Side-chain replacements in a nanobody directed against a DUF6876 protein

The target was a DUF6876 domain-containing protein from Hyphomicrobiales.

Target sequence: MTTRKKLNPAIMAQFTGSETFYRYGLAGDILFTEGVKYVADIAGAYWLLDIICIANVYEPKVRAEEFQLWVLCVGDNATSIVTCDDGNGNIVYEQVLNFTDFPEPGIRLYFCNGTILLPSEY

Starting nanobody, numbered sequentially along the chain: EVQLVESGGGLVQAGGSLRLFCAASGFTVSEYVMAWLRQAPGKRREWVALILYFGIKYYADSVKDRFTISRDNAKNTVSLQMNSLKPEDTAIYFCARGSVGEEPLWGQGTQVTVSS

Structure prediction before any mutation:
Amino acid sequence: MTTRKKLNPAIMAQFTGSETFYRYGLAGDILFTEGVKYVADIAGAYWLLDIICIANVYEPKVRAEEFQLWVLCVGDNATSIVTCDDGNGNIVYEQVLNFTDFPEPGIRLYFCNGTILLPSEY
Amino acid sequence: EVQLVESGGGLVQAGGSLRLFCAASGFTVSEYVMAWLRQAPGKRREWVALILYFGIKYYADSVKDRFTISRDNAKNTVSLQMNSLKPEDTAIYFCARGSVGEEPLWGQGTQVTVSS
């Protein structure tokens, strides 16, 4: 049984690095950190990791970026957006979502060196 | 029991069409990344098409514009429409289920043979 809770910013800030990494199994050798696993477990957000991982295999503009900033923006309506930029504001991926139960206002994740991580773990 | 069962394979002439089906039981296809892969004799298994959440789809360059992946949530199936088939499309086609942190679930595959 999965219970979804609000993401606690104080707990998230405690993830400053990772000694354990988790492997994405379907498409490639992409890893994610303990902090990202916490977010995915608490927010039920493995679908977001799937989007990031698959884009890194099959979206040329995403694959071309060594450093990626992924942002999920969750509004107070049912519509939200996932974007990826190069860390300098140049958007290389955008997907409008028709529904998510991810907590407002969303989340920021980094991707670099084959790994999804929290900004606090960078 | 969690299962994937592929069907619809067979022998077809080049230029023809086939539609493959993947029936899922024990889980809901819309809750996972679903994929078609294929393996030709002597070759590594390669991805063909993926269907994700929110209508997101990806295709291998070799099949783009000829193959269409789709999902039927009412029947809990994923399908692959294959048009303009070429002899190099000959392979065993596998349906797969995936998500981050899980081992992929595979079907047993269905043979597609395209004759010239």

Nothing was measured in the laboratory: all structures and effects on binding were computed predictions.

(1) The mutant F54L/S99N was predicted to bind far more weakly than the starting design, which remained the baseline. Binder F54, in CDR2, had rested against target W47, I51 and L97, while S99, in CDR3, had hydrogen-bonded to target D50. Leucine may have covered that hydrophobic patch less well, but the mutant could not be placed reliably on the target, so its contacts were unknown.

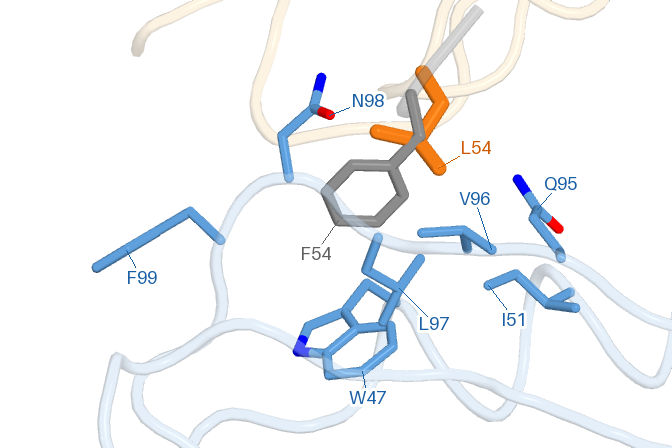
Binder F54L near target W47, I51 and L97, with the old side chain in gray, the new one in orange and target residues in blue. In every panel, a dashed line is a polar contact in that particular model; the text counts only contacts that most of the models share.

(2) With L52T/G98L, the binder was expected to hold the target much less avidly. Binder L52 had lain against target I54, and G98 had only grazed target L26. No dependable complex emerged to show whether the shorter, more polar threonine or the added bulk in CDR3 mattered more.

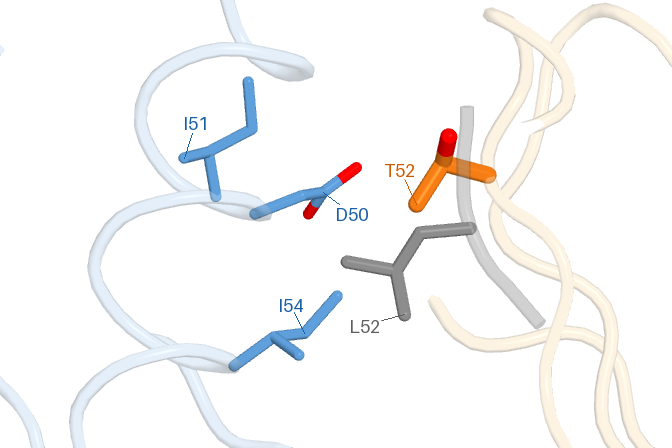
Binder L52T beside target D50, I51 and I54.

(3) Mutant F54Q/G98T/V100I showed a large loss in computed affinity, and its position was uncertain. Glutamine put a polar group in place of the binder's F54 ring. Binder V100 had sat among target Y24, F32, Y46, L49 and D50, with its backbone hydrogen-bonded to D50. So enclosed a site might not accommodate even isoleucine, although that replacement was not tried alone.

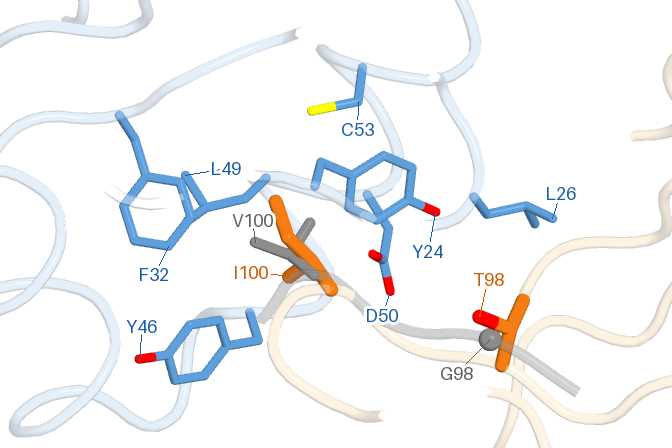
Binder V100I and G98T among target Y24, L26, F32, Y46, L49 and D50.

(4) The replacements V33F/L52E/P104L appeared neutral for predicted binding and were not retained. In CDR1, binder F33 kept valine's contacts with target L26 and D50 and also reached I54. Binder E52 exchanged packing against target I54 for a hydrogen bond to Q95. Meanwhile, binder L104 lost proline's contact with target G25, and binder I56 parted from target I51. Gains and losses plausibly cancelled.

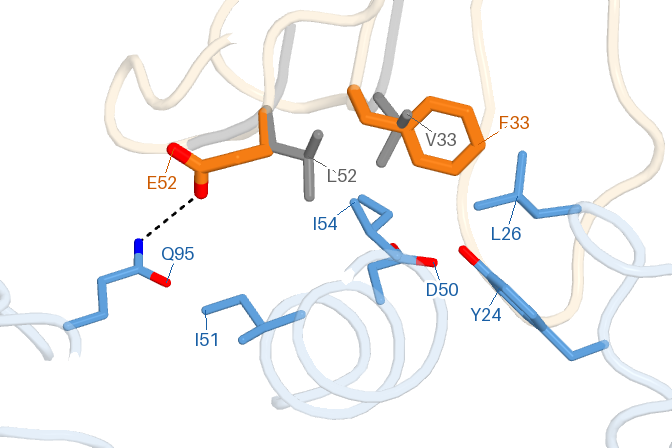
Binder V33F and L52E with target L26, D50, I54 and Q95.

(5) With L52Y/E102W, the binder was predicted to bind far less avidly, and no credible arrangement was found. Tyrosine may have been too large for the place that binder L52 occupied against target I54. Binder E102 had made no lasting contact, so the contacts did not explain any effect of tryptophan.

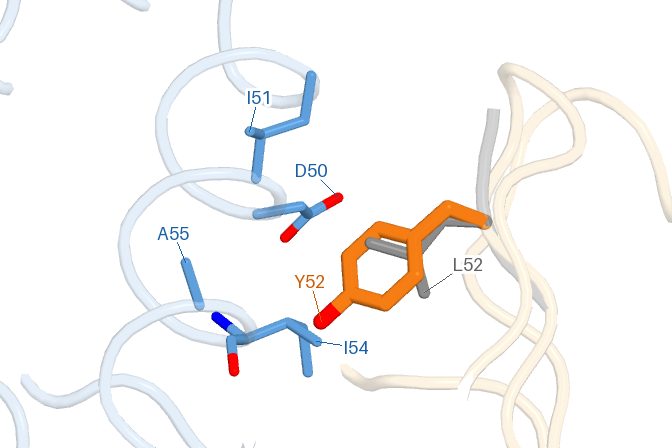
Binder L52Y, superimposed on the baseline pose, near target I51, I54 and A55.

(6) For Y53W/P104M, the calculation gave a steep fall in affinity and no trustworthy complex. Binder Y53 had leaned on target W47 and D50 and hydrogen-bonded to the latter, while P104 had touched target G25. A larger ring lacking the hydroxyl, or a loop freed from proline's constraint, could have been responsible.

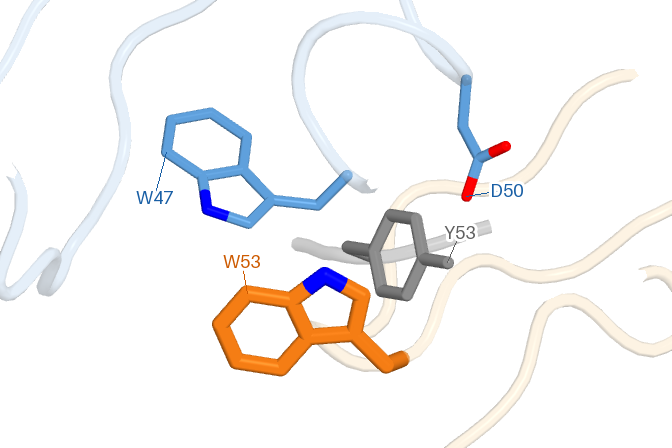
Binder Y53W beside target W47 and D50.

(7) The combination F54M/Y58E/V100T severely impaired modelled binding and left the binder's placement unresolved. Binder Y58 had lain against target I54, Y58 and E59, with a hydrogen bond to E59, a residue that glutamate might instead repel. The mutant also lost the F54 ring and brought a hydroxyl to the largely hydrophobic site of binder V100.

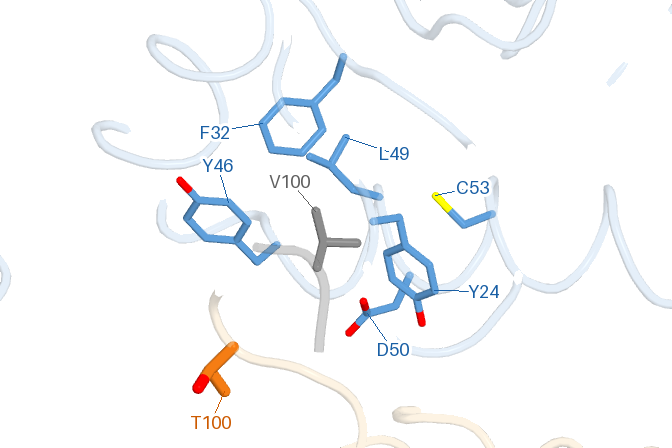
Binder V100T, overlaid on the baseline pose, among target Y24, F32, Y46 and L49.

(8) With V100R/E102V, much weaker binding was expected, and the new contacts could not be established. Binder E102 had no stable partner to lose. The likelier cause was therefore the long, charged arginine, poorly suited to the pocket that target Y24, F32, Y46 and L49 formed around valine.

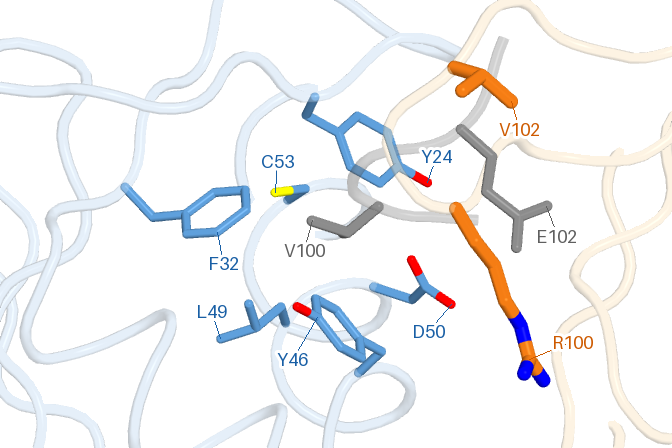
Binder V100R and E102V, superimposed on the baseline pose, with target Y24, F32, Y46 and L49.

(9) Mutant S99R/P104V showed a gain in predicted affinity and became the baseline. Binder R99 gave up serine's hydrogen bond to target D50 and lay against Y46, as arginine often does with aromatic rings. Binder V104 met target L26, whereas proline had met G25. Better packing may have outweighed the lost bond, but the two contributions were not separated.

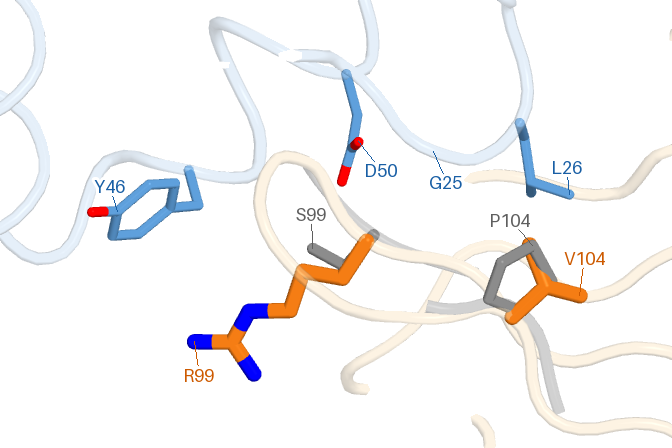
Binder S99R and P104V with target G25, L26, Y46 and D50.

(10) With Y53P/R99S/V104P, the binder was predicted to bind less avidly than this new baseline. Binder P53 still touched target W47 but lost tyrosine's packing and hydrogen bond with D50, and neighbouring binder F54 lost target I51. The restored S99 left target Y46 and merely brushed Y24 and G25, although binder P104 maintained contact with target L26. Thinner contact in both loops probably accounted for the decline.

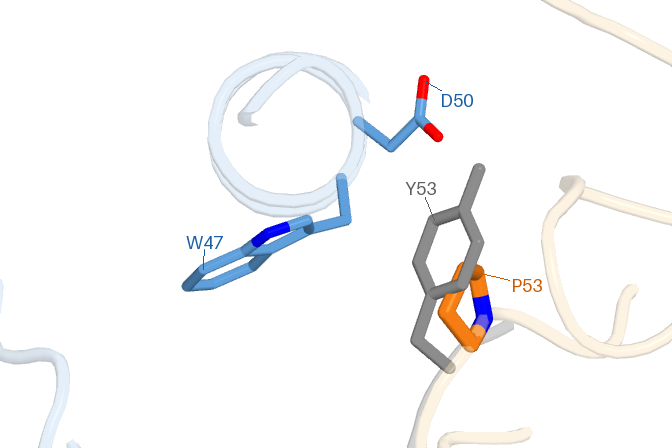
Binder Y53P beside target W47 and D50.

(11) For L50F/Y58Q/E102M, the computed result was a loss in affinity. Binder F50 kept target I54 but traded target Y58 for L26. Binder Q58 retained only target Y58, losing I54 and E59 along with the hydrogen bond. Binder M102 found no steady partner, and a new contact between binder V104 and target G25 apparently did not compensate.

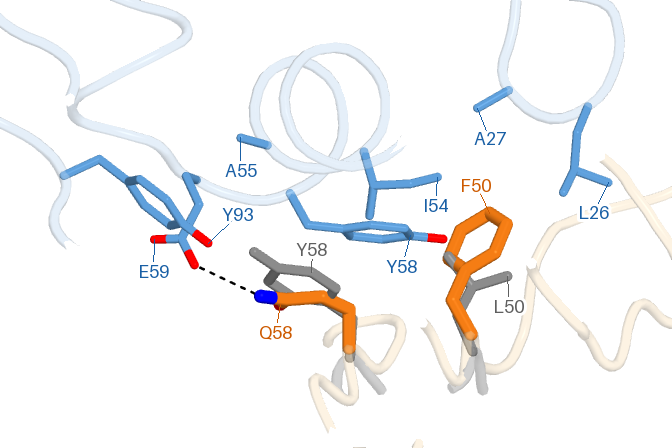
Binder Y58Q and L50F with target L26, I54, Y58 and E59.

(12) The pair Y53F/I56K improved predicted binding and was carried forward. Without its hydroxyl, binder F53 left target D50 and settled against W47, I51 and L97. Binder K56 exchanged isoleucine's contacts with target I51 and Q95 for a salt bridge to E59. Elsewhere, binder R99 formed a salt bridge to target D50, and binder F54 lost target W47 but gained Q95. Both acidic residues now had positive partners, a plausible source of the gain.

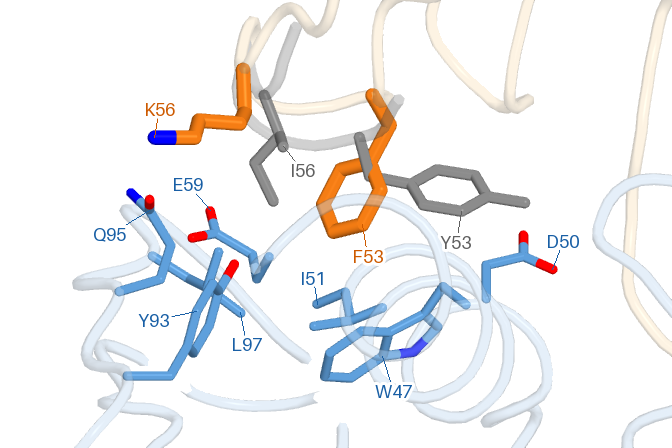
Binder Y53F and I56K with target W47, D50, I51, E59 and L97.

(13) With E31S/K57I/G98W, the binder was expected to bind more avidly, and all three replacements entered the baseline. Where glycine had scarcely reached the target, binder W98 lay against target Y24, L26, D50, C53 and I54, spanning a loop and a helix. Binder R99 also added packing against target D50. Binder positions 31 and 57 made no persistent contact before or after, so filling this space was the likeliest explanation, though tryptophan was not tested alone.

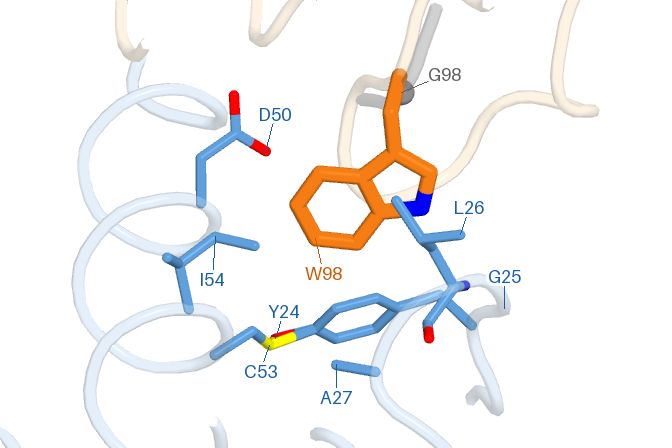
Binder G98W among target Y24, L26, D50, C53 and I54.

(14) Mutant Y58D/V100Q suffered a large loss in modelled affinity and had no well-defined position. Aspartate removed the binder's Y58 ring and would have put a negative charge near target E59. Glutamine was longer and more polar than the valine that had fitted the target's aromatic pocket. Either change might have sufficed.

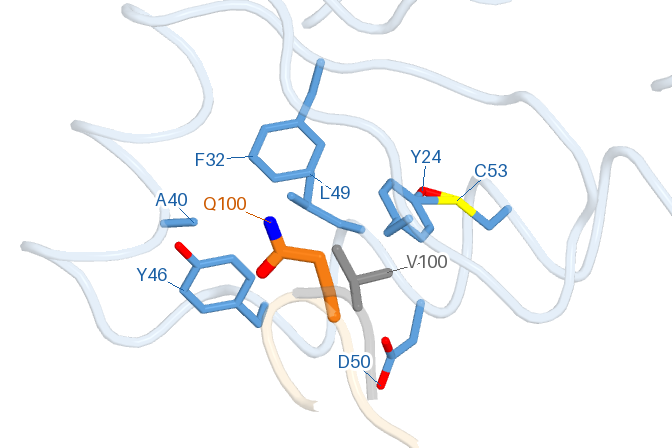
Binder V100Q, overlaid on the baseline pose, among target Y24, F32, Y46 and L49.

(15) The replacements W98F/R99S greatly weakened predicted binding. Of tryptophan's target partners, binder F98 kept only L26. Binder S99 lost the salt bridge to target D50 and only skimmed Y24, Y46 and D50. The smaller side chains appeared unable to span this surface, even though binder position 98 remained aromatic.

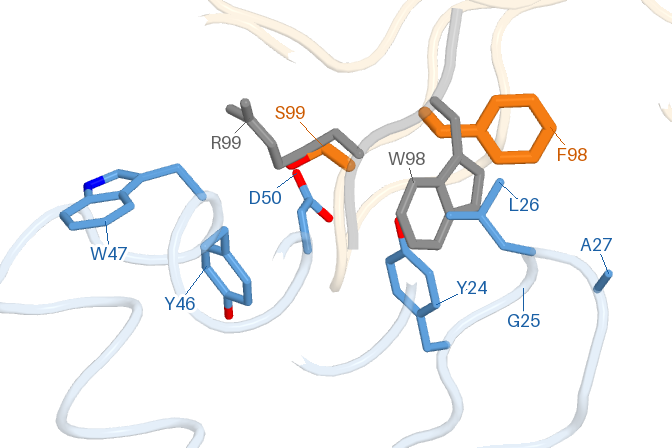
Binder W98F and R99S with target Y24, L26, Y46 and D50.

(16) With L50D/F53T, the binder was computed to bind far less avidly and could not be positioned with confidence. Binder L50 had covered target I54 and Y58, and binder F53 had covered target W47 and I51. A carboxylate and a small polar side chain were probably poor matches for these hydrophobic helical residues.

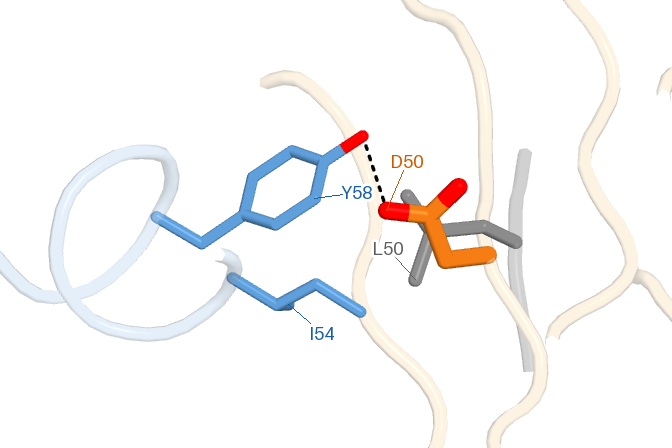
Binder L50D beside target I54 and Y58.

(17) For W98V/V100K, predicted affinity fell sharply, and no reliable structure was obtained. Valine was presumably too small to bridge target Y24 and I54 as binder W98 had done, while lysine would have carried a charge into the nonpolar site of binder V100.

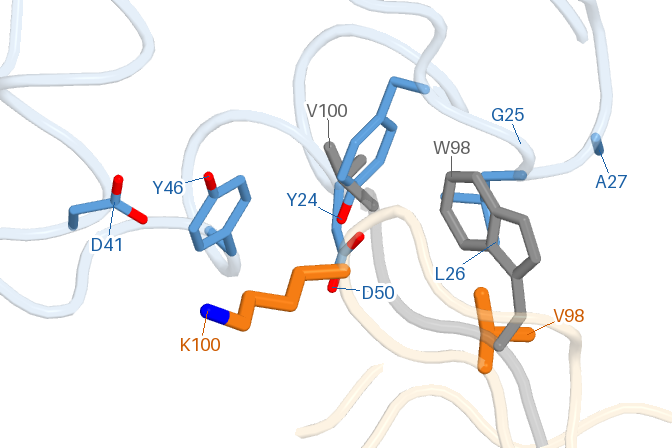
Binder V100K and W98V with target Y24, L26, Y46 and D50.

(18) The pair L52R/F53Y was highly detrimental to modelled binding and left the complex undefined. Binder L52 had rested on target I51 and I54, and binder F53 on target W47 and I51. Because earlier baselines had accommodated Y53, suspicion fell mainly on the bulky, charged arginine.

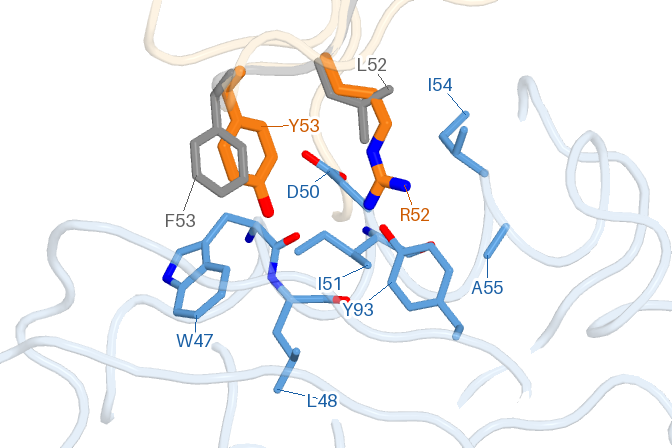
Binder F53Y and L52R, superimposed on the baseline pose, with target W47, D50, I51 and I54.

(19) With V33R/K56N/Y58M, far weaker binding was predicted, again without a dependable placement. Asparagine could not preserve the salt bridge from binder K56 to target E59, nor methionine the hydrogen bond from binder Y58. Binder V33 had touched target D50, where arginine offered a complementary charge but may have lacked room.

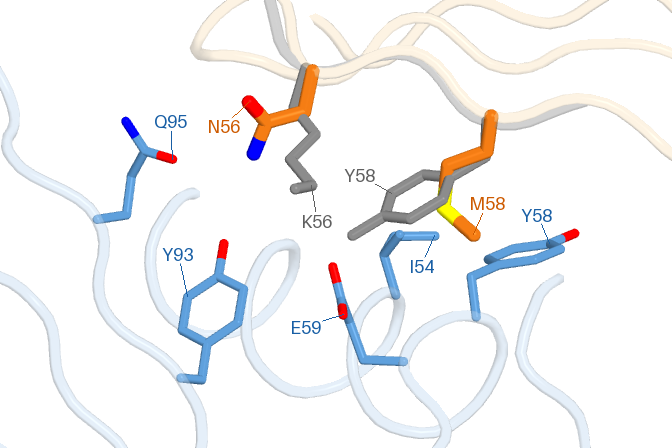
Binder Y58M and K56N, overlaid on the baseline pose, with target I54, Y58 and E59.

The best design was mutant 13, which carried E31S/Y53F/I56K/K57I/G98W/S99R/P104V relative to the start. It was predicted to bind far better than the starting nanobody, and its interface was modelled with confidence.

Final sequence: EVQLVESGGGLVQAGGSLRLFCAASGFTVSSYVMAWLRQAPGKRREWVALILFFGKIYYADSVKDRFTISRDNAKNTVSLQMNSLKPEDTAIYFCARWRVGEEVLWGQGTQVTVSS

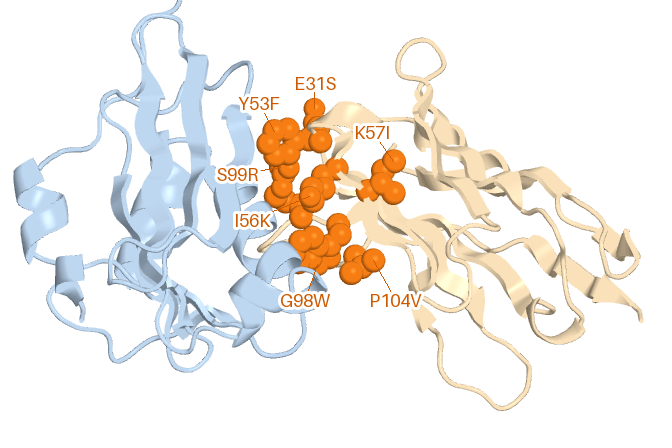
The final complex, with the target in pale blue, the binder in pale orange and side chains that differ from the start as orange spheres.

Overall, the predictions favored hydrophobic coverage of the target's helical surface, together with positive partners for its acidic residues. In CDR3, this meant a large aromatic W98 between target L26 and I54, R99 against target Y46 and D50, and a compact V100 in the pocket lined by target Y24, F32, Y46 and L49. In CDR2, it meant nonpolar L50, L52, F53 and F54 over target W47, I51, I54 and L97, with binder K56 and Y58 engaging target E59. Binder V33 and framework W47 completed the interface, against target D50 and Y58 respectively.

The predictions disfavored every mutant that replaced binder V100, F54, Y58 or L50, or that shrank W98. Charged or polar groups facing the hydrophobic surface generally fared poorly, although binder E52 was tolerated in a mutant where it could hydrogen-bond to target Q95. Because replacements were always made in combination, these preferences at individual positions remained inferences.